Researcher: The target is a porin family protein from Aurantiacibacter xanthus: MATPASAGSVVAEANGARSEGVWGGEVGGGYQIGGYGFALRPMVGTLIYRGDDDRYRMETFSNGQSRCRDLTSGAFASDRKCDDTSFKLYGKLEASFTLPASIEIGAGGRYDGGKVRPYGLVSYPLAPALRVHGNVGEEYLALGVRASF

The starting binder is an antibody Fv, with each chain numbered sequentially: VH: EVQLQESGPSLVKPSQTLSLTCSVTGDFSSFDGWSWIRKFPGNKLEYMGYIYLPDFTLYHPSLKSRISITRDTSKNQHYLQLSSVTTEDTATYYCANLHLEYWGEGTLVTVSA VL: DIVLTQSPATLSVTPGDSVSLSCRASQSVGNKLHWYQQKSHESPRLLIKYASVLESGIPSRFSGSGSGTDFTLSINSVETEDFGMYFCQQDNRAPLTFGGGTKLEIK

Here is the predicted structure of the unmutated complex.
């Protein structure tokens, strides 16, 4: 029966991400423990993305416009028919150090049921109790914010 | 130089909504957020919350059901609304930039029947 | 919530004395601890940011030290304009909190 060696905080994150070839948003939370510049941060969350449909697919054209296509007929369809939201749970474990300029660097692992995907991370303060962070790894990119409570 | 000035009523009745305006002048082009702080009788300071671009807000949990911080960038103004006030909300209210480097002069608000 | 406990509550000194004001956090705030001065009938004024970085325009007789949970504001050779209230403030995590203050007054 061990108590934590140092005080911790609750964290929440919201990221734009590309994971396993799928673009989406991540929303998650966890806990951060550490001291003397070191942090260990287990987190869980969900990737929210638009899933593929056998019949309807959102196409993006070179002018930046997107339209829903009915793959059965080849015609355009109501955008509502492509609005197919999916989600996939993930877990992360991050370890990091905060450097003197308040830059945080570190590494983590992300798991969503397949392989554990290692990644590097950096973060920088934006506002009180709020940091911007970026994660870069194989089959995983994320950019977003992390709030501490 | 950046200057902040609070304005609003100095007397508010219980159960009403306290509404304050912070007007900002000077070179604030580099500022990305604004805070509200209050000082109770007895010299106790409470950080109420902030608004940060793009309209992200962070409120003190004890105020979260009653507080709203908003802004109007076309008027260079930020607003505090605190609903359902009681005499315990009597305080001097300050606006400040996000990092509390620049503070307004403060305005005393008394909540009394 | 992170509670910041300042001591002493009141510190009576003669101009020319050197003093230290303490701020203790209930949990680590790293270096995200800032010091403010508030004189009578004035708004708070930032003195020290990130525990030890002197804000521009603040006299060098002010200094700050500490990290984690224990922080000190030092005033070397107190001047008559230094009397007033001193607050510490943390912004490491929400909710953001202030200490209860130390009153620096003339003996």
């Amino acid at each position: 029966m061990a108590t934590p060696a140092s005080a911790g905080s609750v964290v929440a994150e919201a990221n734009g991400a590309r994971s396993e070839g799928v673009w989406g948003g991540e929303v998650g939370g966890g806990y951060q423990i550490g001291g003397y510049g070191f942090a260990l941060r287990p987190m869980v969350g969900t990737l929210i993305y638009r899933g593929d449909d056998d019949r309807y697919r959102m196409e993006t054209f070179s002018n930046g416009q997107s339209r829903c296509r009915d793959l059965t007929s080849g015609a355009f369809a109501s955008d509502r028919k492509c609005d197919d939201t999916s989600f996939k749970l993930y877990g992360k474990l991050e370890a990091s150090f905060t450097l003197p300029a308040s830059i945080e660097i570190g590494a983590g692992g992300r798991y969503d049921g397949g392989k554990v995907r290692p990644y590097g991370l950096v973060s920088y303060p934006l506002a009180p109790a709020l940091r911007v962070h970026g994660n870069v790894g194989e089959e995983y990119l994320a950019l977003g914010v992390r709030a501490s409570f | 130089e950046v200057q902040l000035q609070e304005s609003g009523p100095s007397l508010v009745k219980p159960s009403q909504t306290l509404s304050l305006t912070c007007s900002v002048t000077g070179d604030f082009s580099s500022f990305d957020g604004w805070s509200w702080i209050r000082k109770f009788p007895g010299n106790k300071l409470e950080y109420m919350g902030y608004i940060y671009l793009p309209d992200f807000t962070l409120y003190h949990p004890s105020l979260k059901s009653r507080i709203s911080i908003t802004r109007d960038t076309s008027k260079n103004q930020h607003y505090l609304q605190l609903s359902s006030v009681t005499t315990e909300d009597t305080a001097t209210y300050y606006c400040a930039n996000l990092h509390l480097e620049y503070w307004g002069e403060g305005t005393l608000v008394t909540v009394s029947a | 919530d992170i509670v910041l406990t300042q001591s002493p509550a009141t510190l009576s000194v003669t101009p020319g004395d050197s003093v230290s004001l303490s701020c203790r956090a209930s949990q680590s705030v790293g270096n995200k601890l800032h010091w403010y001065q508030q004189k009578s009938h004035e708004s708070p004024r930032l003195l020290i940011k990130y525990a030890s970085v002197l804000e521009s325009g603040i006299p060098s007789r002010f200094s700050g030290s500490g990290s984690g949970t224990d922080f000190t504001l030092s005033i070397n050779s107190v001047e008559t304009e230094d009397f007033g209230m001193y607050f510490c403030q943390q912004d490491n995590r929400a909710p953001l909190t202030f200490g209860g203050g130390t009153k620096l007054e003339i003996k």

Where do they meet?

Modeller: All structures and binding effects here are computed, and none is measured. The site centres on the target's L126 to L130, a largely nonpolar stretch that includes a loop. Heavy-chain Y50 and L98 and light-chain D91 and L96 surround its P128, while heavy-chain Y52 and F56 cover its L130. Light-chain R93 and A94 meet the target's terminal strand at S148 and F149. Each candidate is built on and compared with the template, meaning the best design so far.

Researcher: What does light-chain A94L do?

Modeller: Predicted binding is weaker. In the template, this CDR-L3 alanine rests against the target's F149 and makes a backbone-to-backbone hydrogen bond with S148. The leucine version has no reliable pose, so its contacts are unknown. With the backbones so close, there may be little room for a larger side chain.

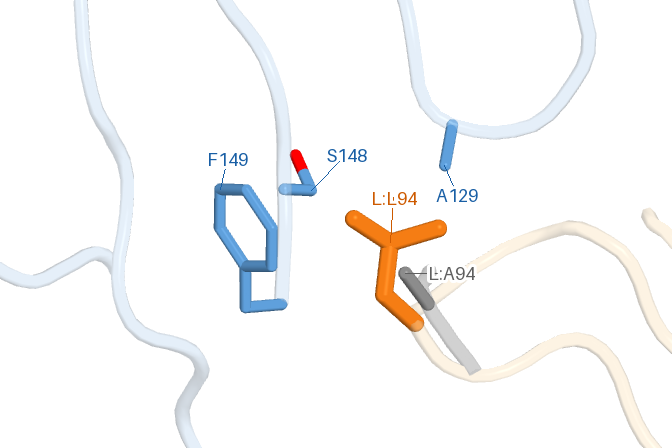
Light-chain A94L is overlaid on the template's pose, with the old side chain gray, the new one orange, and target A129, S148 and F149 blue. In every panel, a dashed line is a polar contact in that particular model; the text counts only contacts that most of the models share.

Researcher: And heavy-chain Y50K+L98I?

Modeller: That is a much poorer predicted binder. Both original residues lie against the target's A127 and P128, and Y50 also hydrogen-bonds to the P128 backbone. The model cannot place the mutant with confidence. Lysine brings charge to a nonpolar patch and isoleucine moves a branch closer to the backbone, but their effects cannot be separated here.

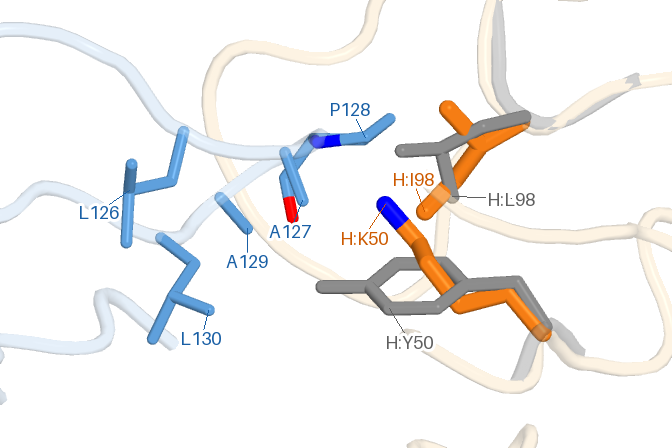
Heavy-chain Y50K+L98I is overlaid on the template's pose beside target L126 through L130.

Researcher: How does light-chain K32Y fare?

Modeller: By the model, it is far less likely to bind. K32, in CDR-L1, sits near the target's R131, and both are positive. Tyrosine removes that pairing, yet no dependable pose emerges. Losing the like charge is evidently not enough, and the long phenol side chain may fit poorly.

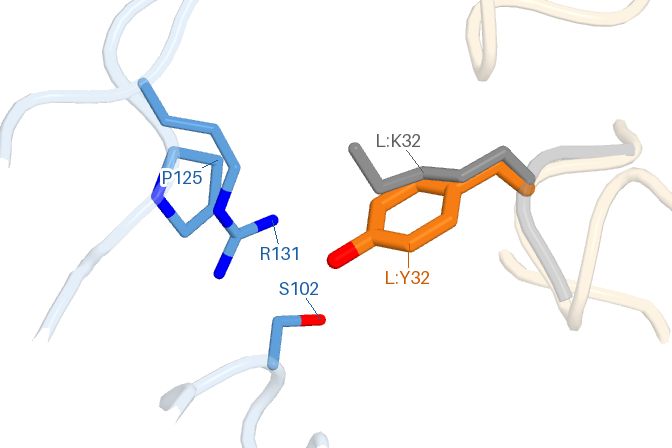
Light-chain K32Y is shown on the template's pose with target S102, P125 and R131.

Researcher: What about heavy-chain Y50L + light-chain K32V?

Modeller: Predicted binding is much weaker, and the placement is uncertain. Leucine keeps position 50 nonpolar but cannot make tyrosine's hydrogen bond to the target's P128. Valine removes the charge near the target's R131 and offers no polar group instead. Either could be responsible.

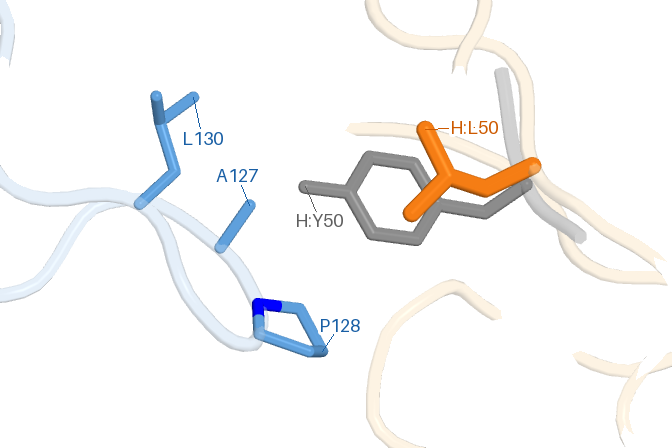
Heavy-chain Y50L is shown on the template's pose with target A127, P128 and L130.

Researcher: What happens with heavy-chain L98F?

Modeller: It makes a far poorer predicted binder. This CDR-H3 leucine fits against the target's A127 and P128, whereas the phenylalanine version finds no convincing pose. Both side chains are hydrophobic, so I infer that shape matters: a broad, rigid ring may not fit where leucine does.

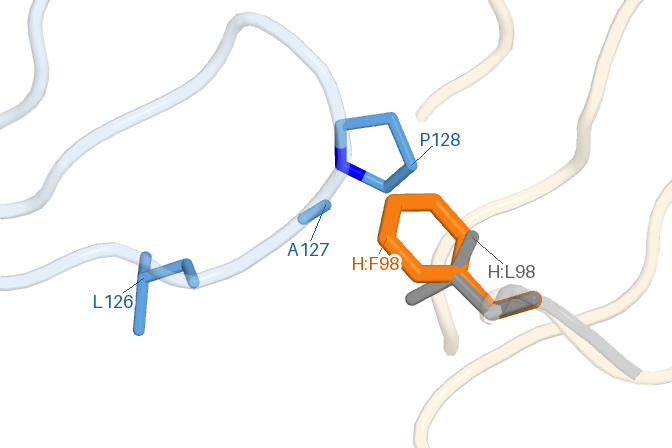
Heavy-chain L98F is overlaid on the template's pose near target L126, A127 and P128.

Researcher: And light-chain R93Y?

Modeller: The model finds it much less likely to bind. R93 bridges the two ends of the target sequence, hydrogen-bonding to the G8 backbone while lying against S9, S148 and F149. The mutant cannot be positioned reliably. Tyrosine probably lacks the flexible reach and array of hydrogen-bond donors that let arginine do both jobs.

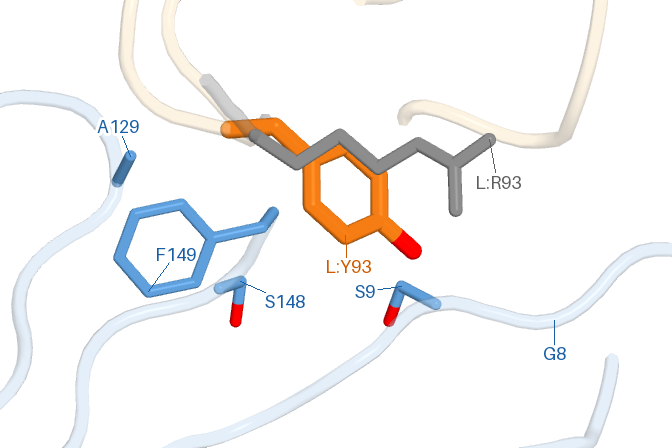
Light-chain R93Y appears on the template's pose with target G8, S9, A129, S148 and F149.

Researcher: How does heavy-chain L98A + light-chain D91Q compare?

Modeller: Predicted binding is far weaker, with no trustworthy pose. Alanine removes most of the side chain that covers the target's A127 and P128. D91 also touches P128, and its backbone hydrogen-bonds to that of the target's A129. Glutamine could keep that bond in principle, but it is longer and uncharged. Neither mutation can be singled out.

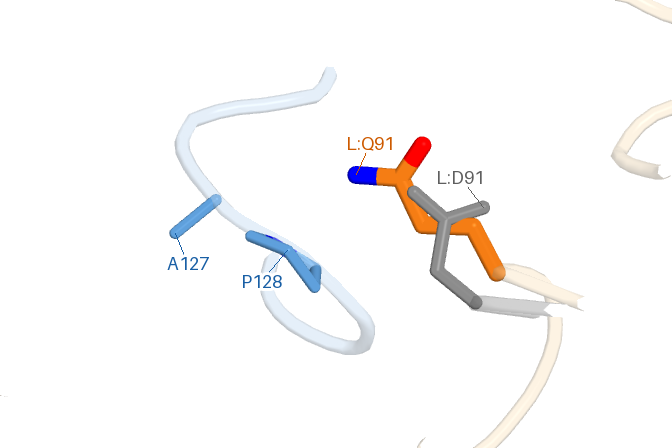
Light-chain D91Q appears on the template's pose with target A127 and P128.

Researcher: What comes of heavy-chain L58P + light-chain L96M?

Modeller: A much poorer predicted binder. L58 only grazes the target's P128 and A129, while L96 sits firmly against P128. The mutant's binding position is unresolved. Proline could distort the backbone of CDR-H2, or the more flexible methionine could cradle P128 less well.

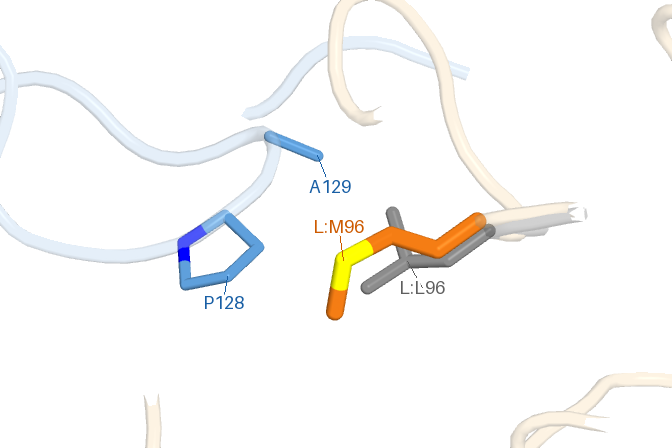
Light-chain L96M is overlaid on the template's pose beside target P128 and A129.

Researcher: And heavy-chain Y50P?

Modeller: It is far less likely to bind, by the model, which settles on no pose. Proline has neither the aromatic face that covers the target's A127 and P128 nor a hydroxyl for the P128 backbone. It may also strain the antibody's own backbone.

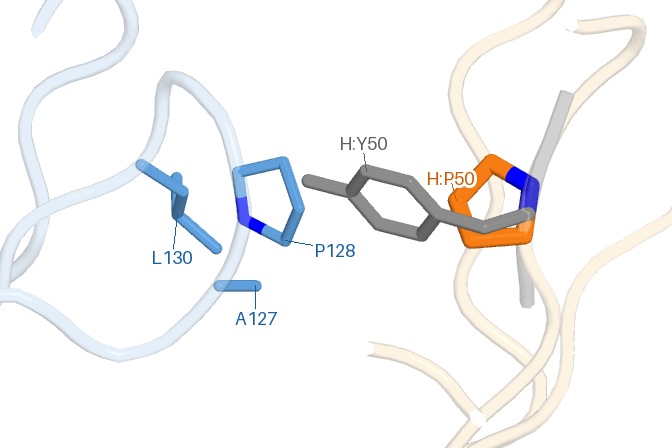
Heavy-chain Y50P is shown on the template's pose with target A127, P128 and L130.

Researcher: What does heavy-chain Y50L+Y52R give?

Modeller: Much weaker predicted binding. Y52 lies across the target's L126, A127 and L130, all nonpolar and unable to offset an arginine's charge. Leucine again gives up the ring and hydrogen bond at position 50. Both are plausible costs, though there is no firm pose to inspect.

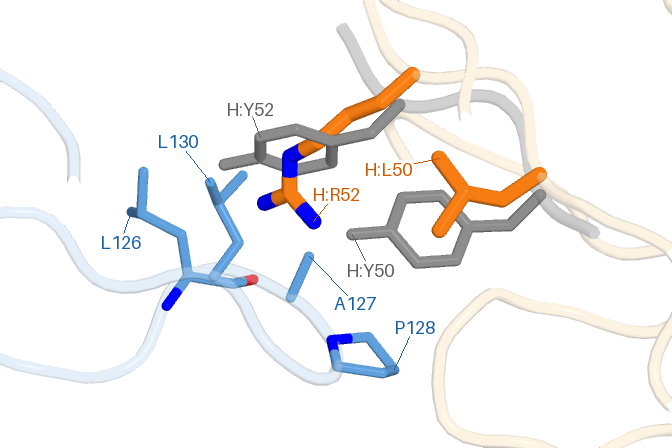
Heavy-chain Y50L+Y52R is overlaid on the template's pose near target L126, A127, P128 and L130.

Researcher: How about heavy-chain F56Y + light-chain A94D?

Modeller: This candidate is a far poorer predicted binder and cannot be placed reliably. F56 touches the target's L130, and tyrosine adds a hydroxyl to that hydrophobic contact. Aspartate puts bulk and charge where alanine meets the target's F149. That fits the idea of a cramped position 94, without proving it.

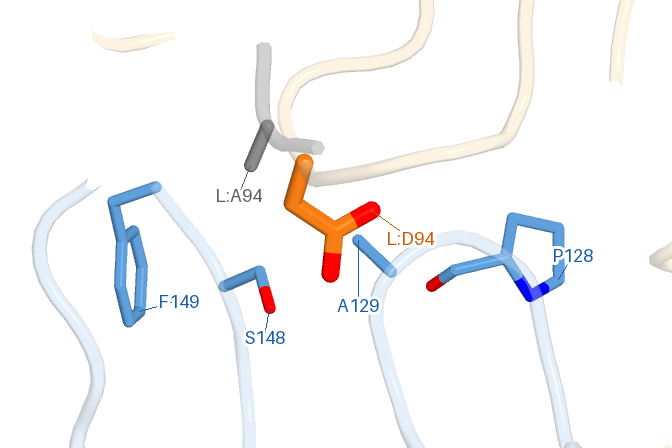
Light-chain A94D appears on the template's pose with target P128, A129, S148 and F149.

Researcher: And heavy-chain Y50R?

Modeller: Predicted binding is again much weaker, and the pose is uncertain. Arginine can donate hydrogen bonds, but that apparently does not replace tyrosine against the target's A127 and P128. Together with the lysine, leucine and proline candidates, this suggests the spot suits an aromatic face with a well-placed hydroxyl.

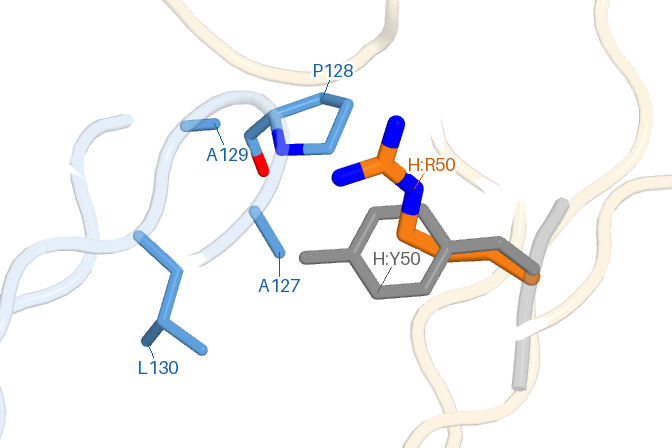
Heavy-chain Y50R is shown on the template's pose beside target A127, P128, A129 and L130.

Researcher: What does light-chain N92R do?

Modeller: It leaves the antibody far less likely to bind, by the model. N92 only brushes the target's A129 and S148, and the mutant has no dependable pose, so the contacts do not explain such a large effect. Extra positive charge beside light-chain R93 may be unwelcome.

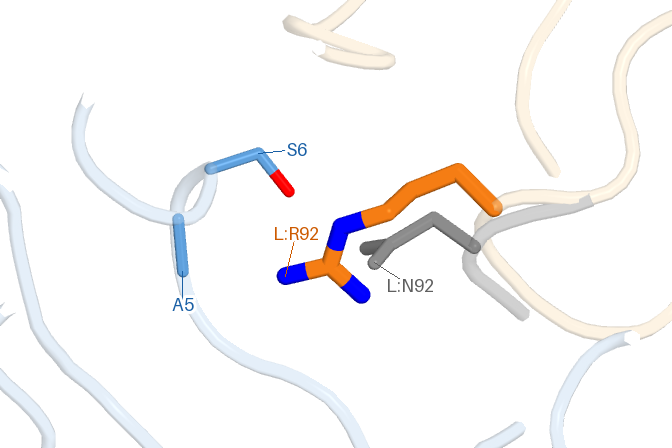
Light-chain N92R is shown with target A5 and S6.

Researcher: And heavy-chain Y52N?

Modeller: It is a much poorer predicted binder, with its placement unresolved. Asparagine is short and polar, so it probably cannot cover the target's L126, A127 and L130 as the ring does. Like the arginine candidate, it points to a need for nonpolar surface here.

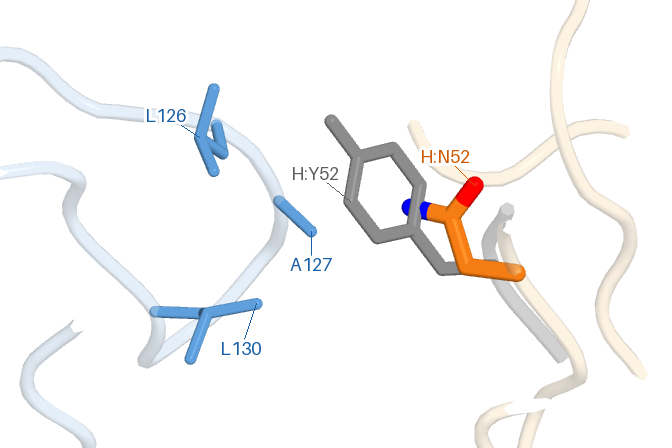
Heavy-chain Y52N is overlaid on the template's pose near target L126, A127 and L130.

Researcher: How does light-chain N92D fare?

Modeller: Predicted binding is stronger, and this candidate becomes the template. Aspartate skims the target's A129 and S148 just as asparagine does, so no new contact accounts for the gain. Given the opposite result with arginine, negative charge may suit a neighbourhood that holds light-chain K32 and R93 and the target's R131.

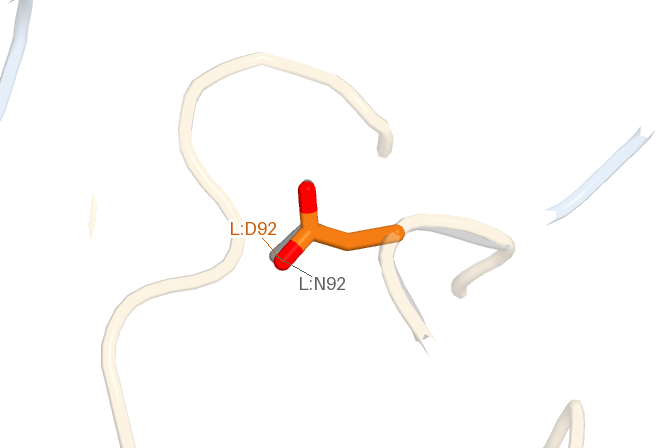
Light-chain N92D is shown with no target residue close enough to be drawn.

Researcher: What about light-chain N31D?

Modeller: Predicted binding is about the same, so the template keeps N31. Either side chain makes only glancing contact with the target's S102. The same amide-to-acid swap that helps at position 92 does little here, which suggests that the location of the charge matters.

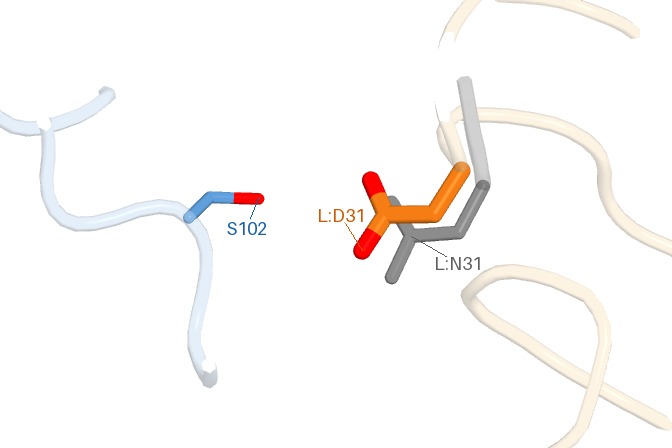
Light-chain N31D is shown with target S102.

Researcher: And heavy-chain Y52F + light-chain K32H?

Modeller: That is a better predicted binder, and both mutations join the template. F52 keeps the contacts with the target's L126, A127 and L130, so the hydroxyl seems dispensable. H32 replaces the positive charge near the target's R131 with a compact, mostly neutral ring that hydrogen-bonds to S102 and rests on P125. Tyrosine is longer and valine cannot make that side-chain bond, which may explain the contrast with those candidates. Light-chain N31 also gains a hydrogen bond to the target's P100 backbone. The new contacts cluster around CDR-L1, but neither mutation is tested alone, so they share the credit.

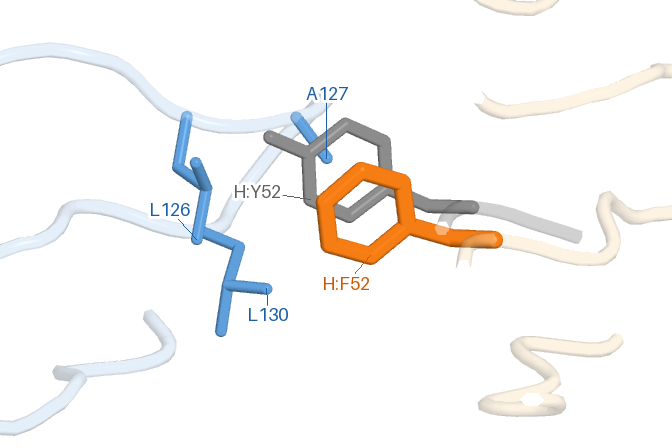
Heavy-chain Y52F is shown with target L126, A127 and L130.

Researcher: Which design is best overall?

Modeller: The one carrying heavy-chain Y52F + light-chain K32H+N92D: VH: EVQLQESGPSLVKPSQTLSLTCSVTGDFSSFDGWSWIRKFPGNKLEYMGYIFLPDFTLYHPSLKSRISITRDTSKNQHYLQLSSVTTEDTATYYCANLHLEYWGEGTLVTVSA VL: DIVLTQSPATLSVTPGDSVSLSCRASQSVGNHLHWYQQKSHESPRLLIKYASVLESGIPSRFSGSGSGTDFTLSINSVETEDFGMYFCQQDDRAPLTFGGGTKLEIK

Its predicted binding is much stronger than that of the starting antibody, although the modelled interface is only moderately confident. Light-chain N31 also rests against the target's Y36, while heavy-chain F56 and light-chain Q27, which starts out against the target's A7, are no longer among the main contacts.

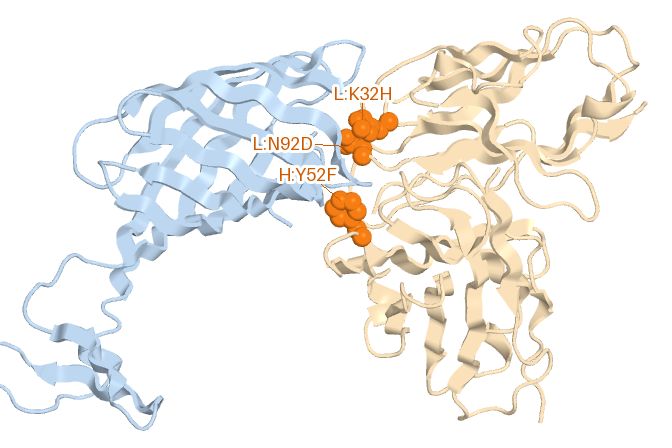
The final complex has the target in pale blue, the binder in pale orange, and side chains that differ from the start as orange spheres.

Researcher: So what does this target want from a binder?

Modeller: The predictions favor a close, largely nonpolar fit around its L126 to L130. That means tyrosine at heavy-chain 50 for packing and the bond to P128, an aromatic ring at heavy-chain 52, and leucine at heavy-chain 98. Light-chain D91 and L96 complete the enclosure, though each is changed only as part of a pair.

At the target's terminal strands, they favor light-chain R93 bridging G8 and F149, with a small alanine at 94 where the backbone pairs with S148. Toward the edge, they favor aspartate at light-chain 92 and, alongside heavy-chain F52, histidine at light-chain 32 to engage the target's S102 and P125.

They disfavor charged or small polar side chains on the nonpolar patch, proline at heavy-chain 50, extra bulk at heavy-chain 98 or light-chain 94, tyrosine at light-chain 32 or 93, and arginine at light-chain 92.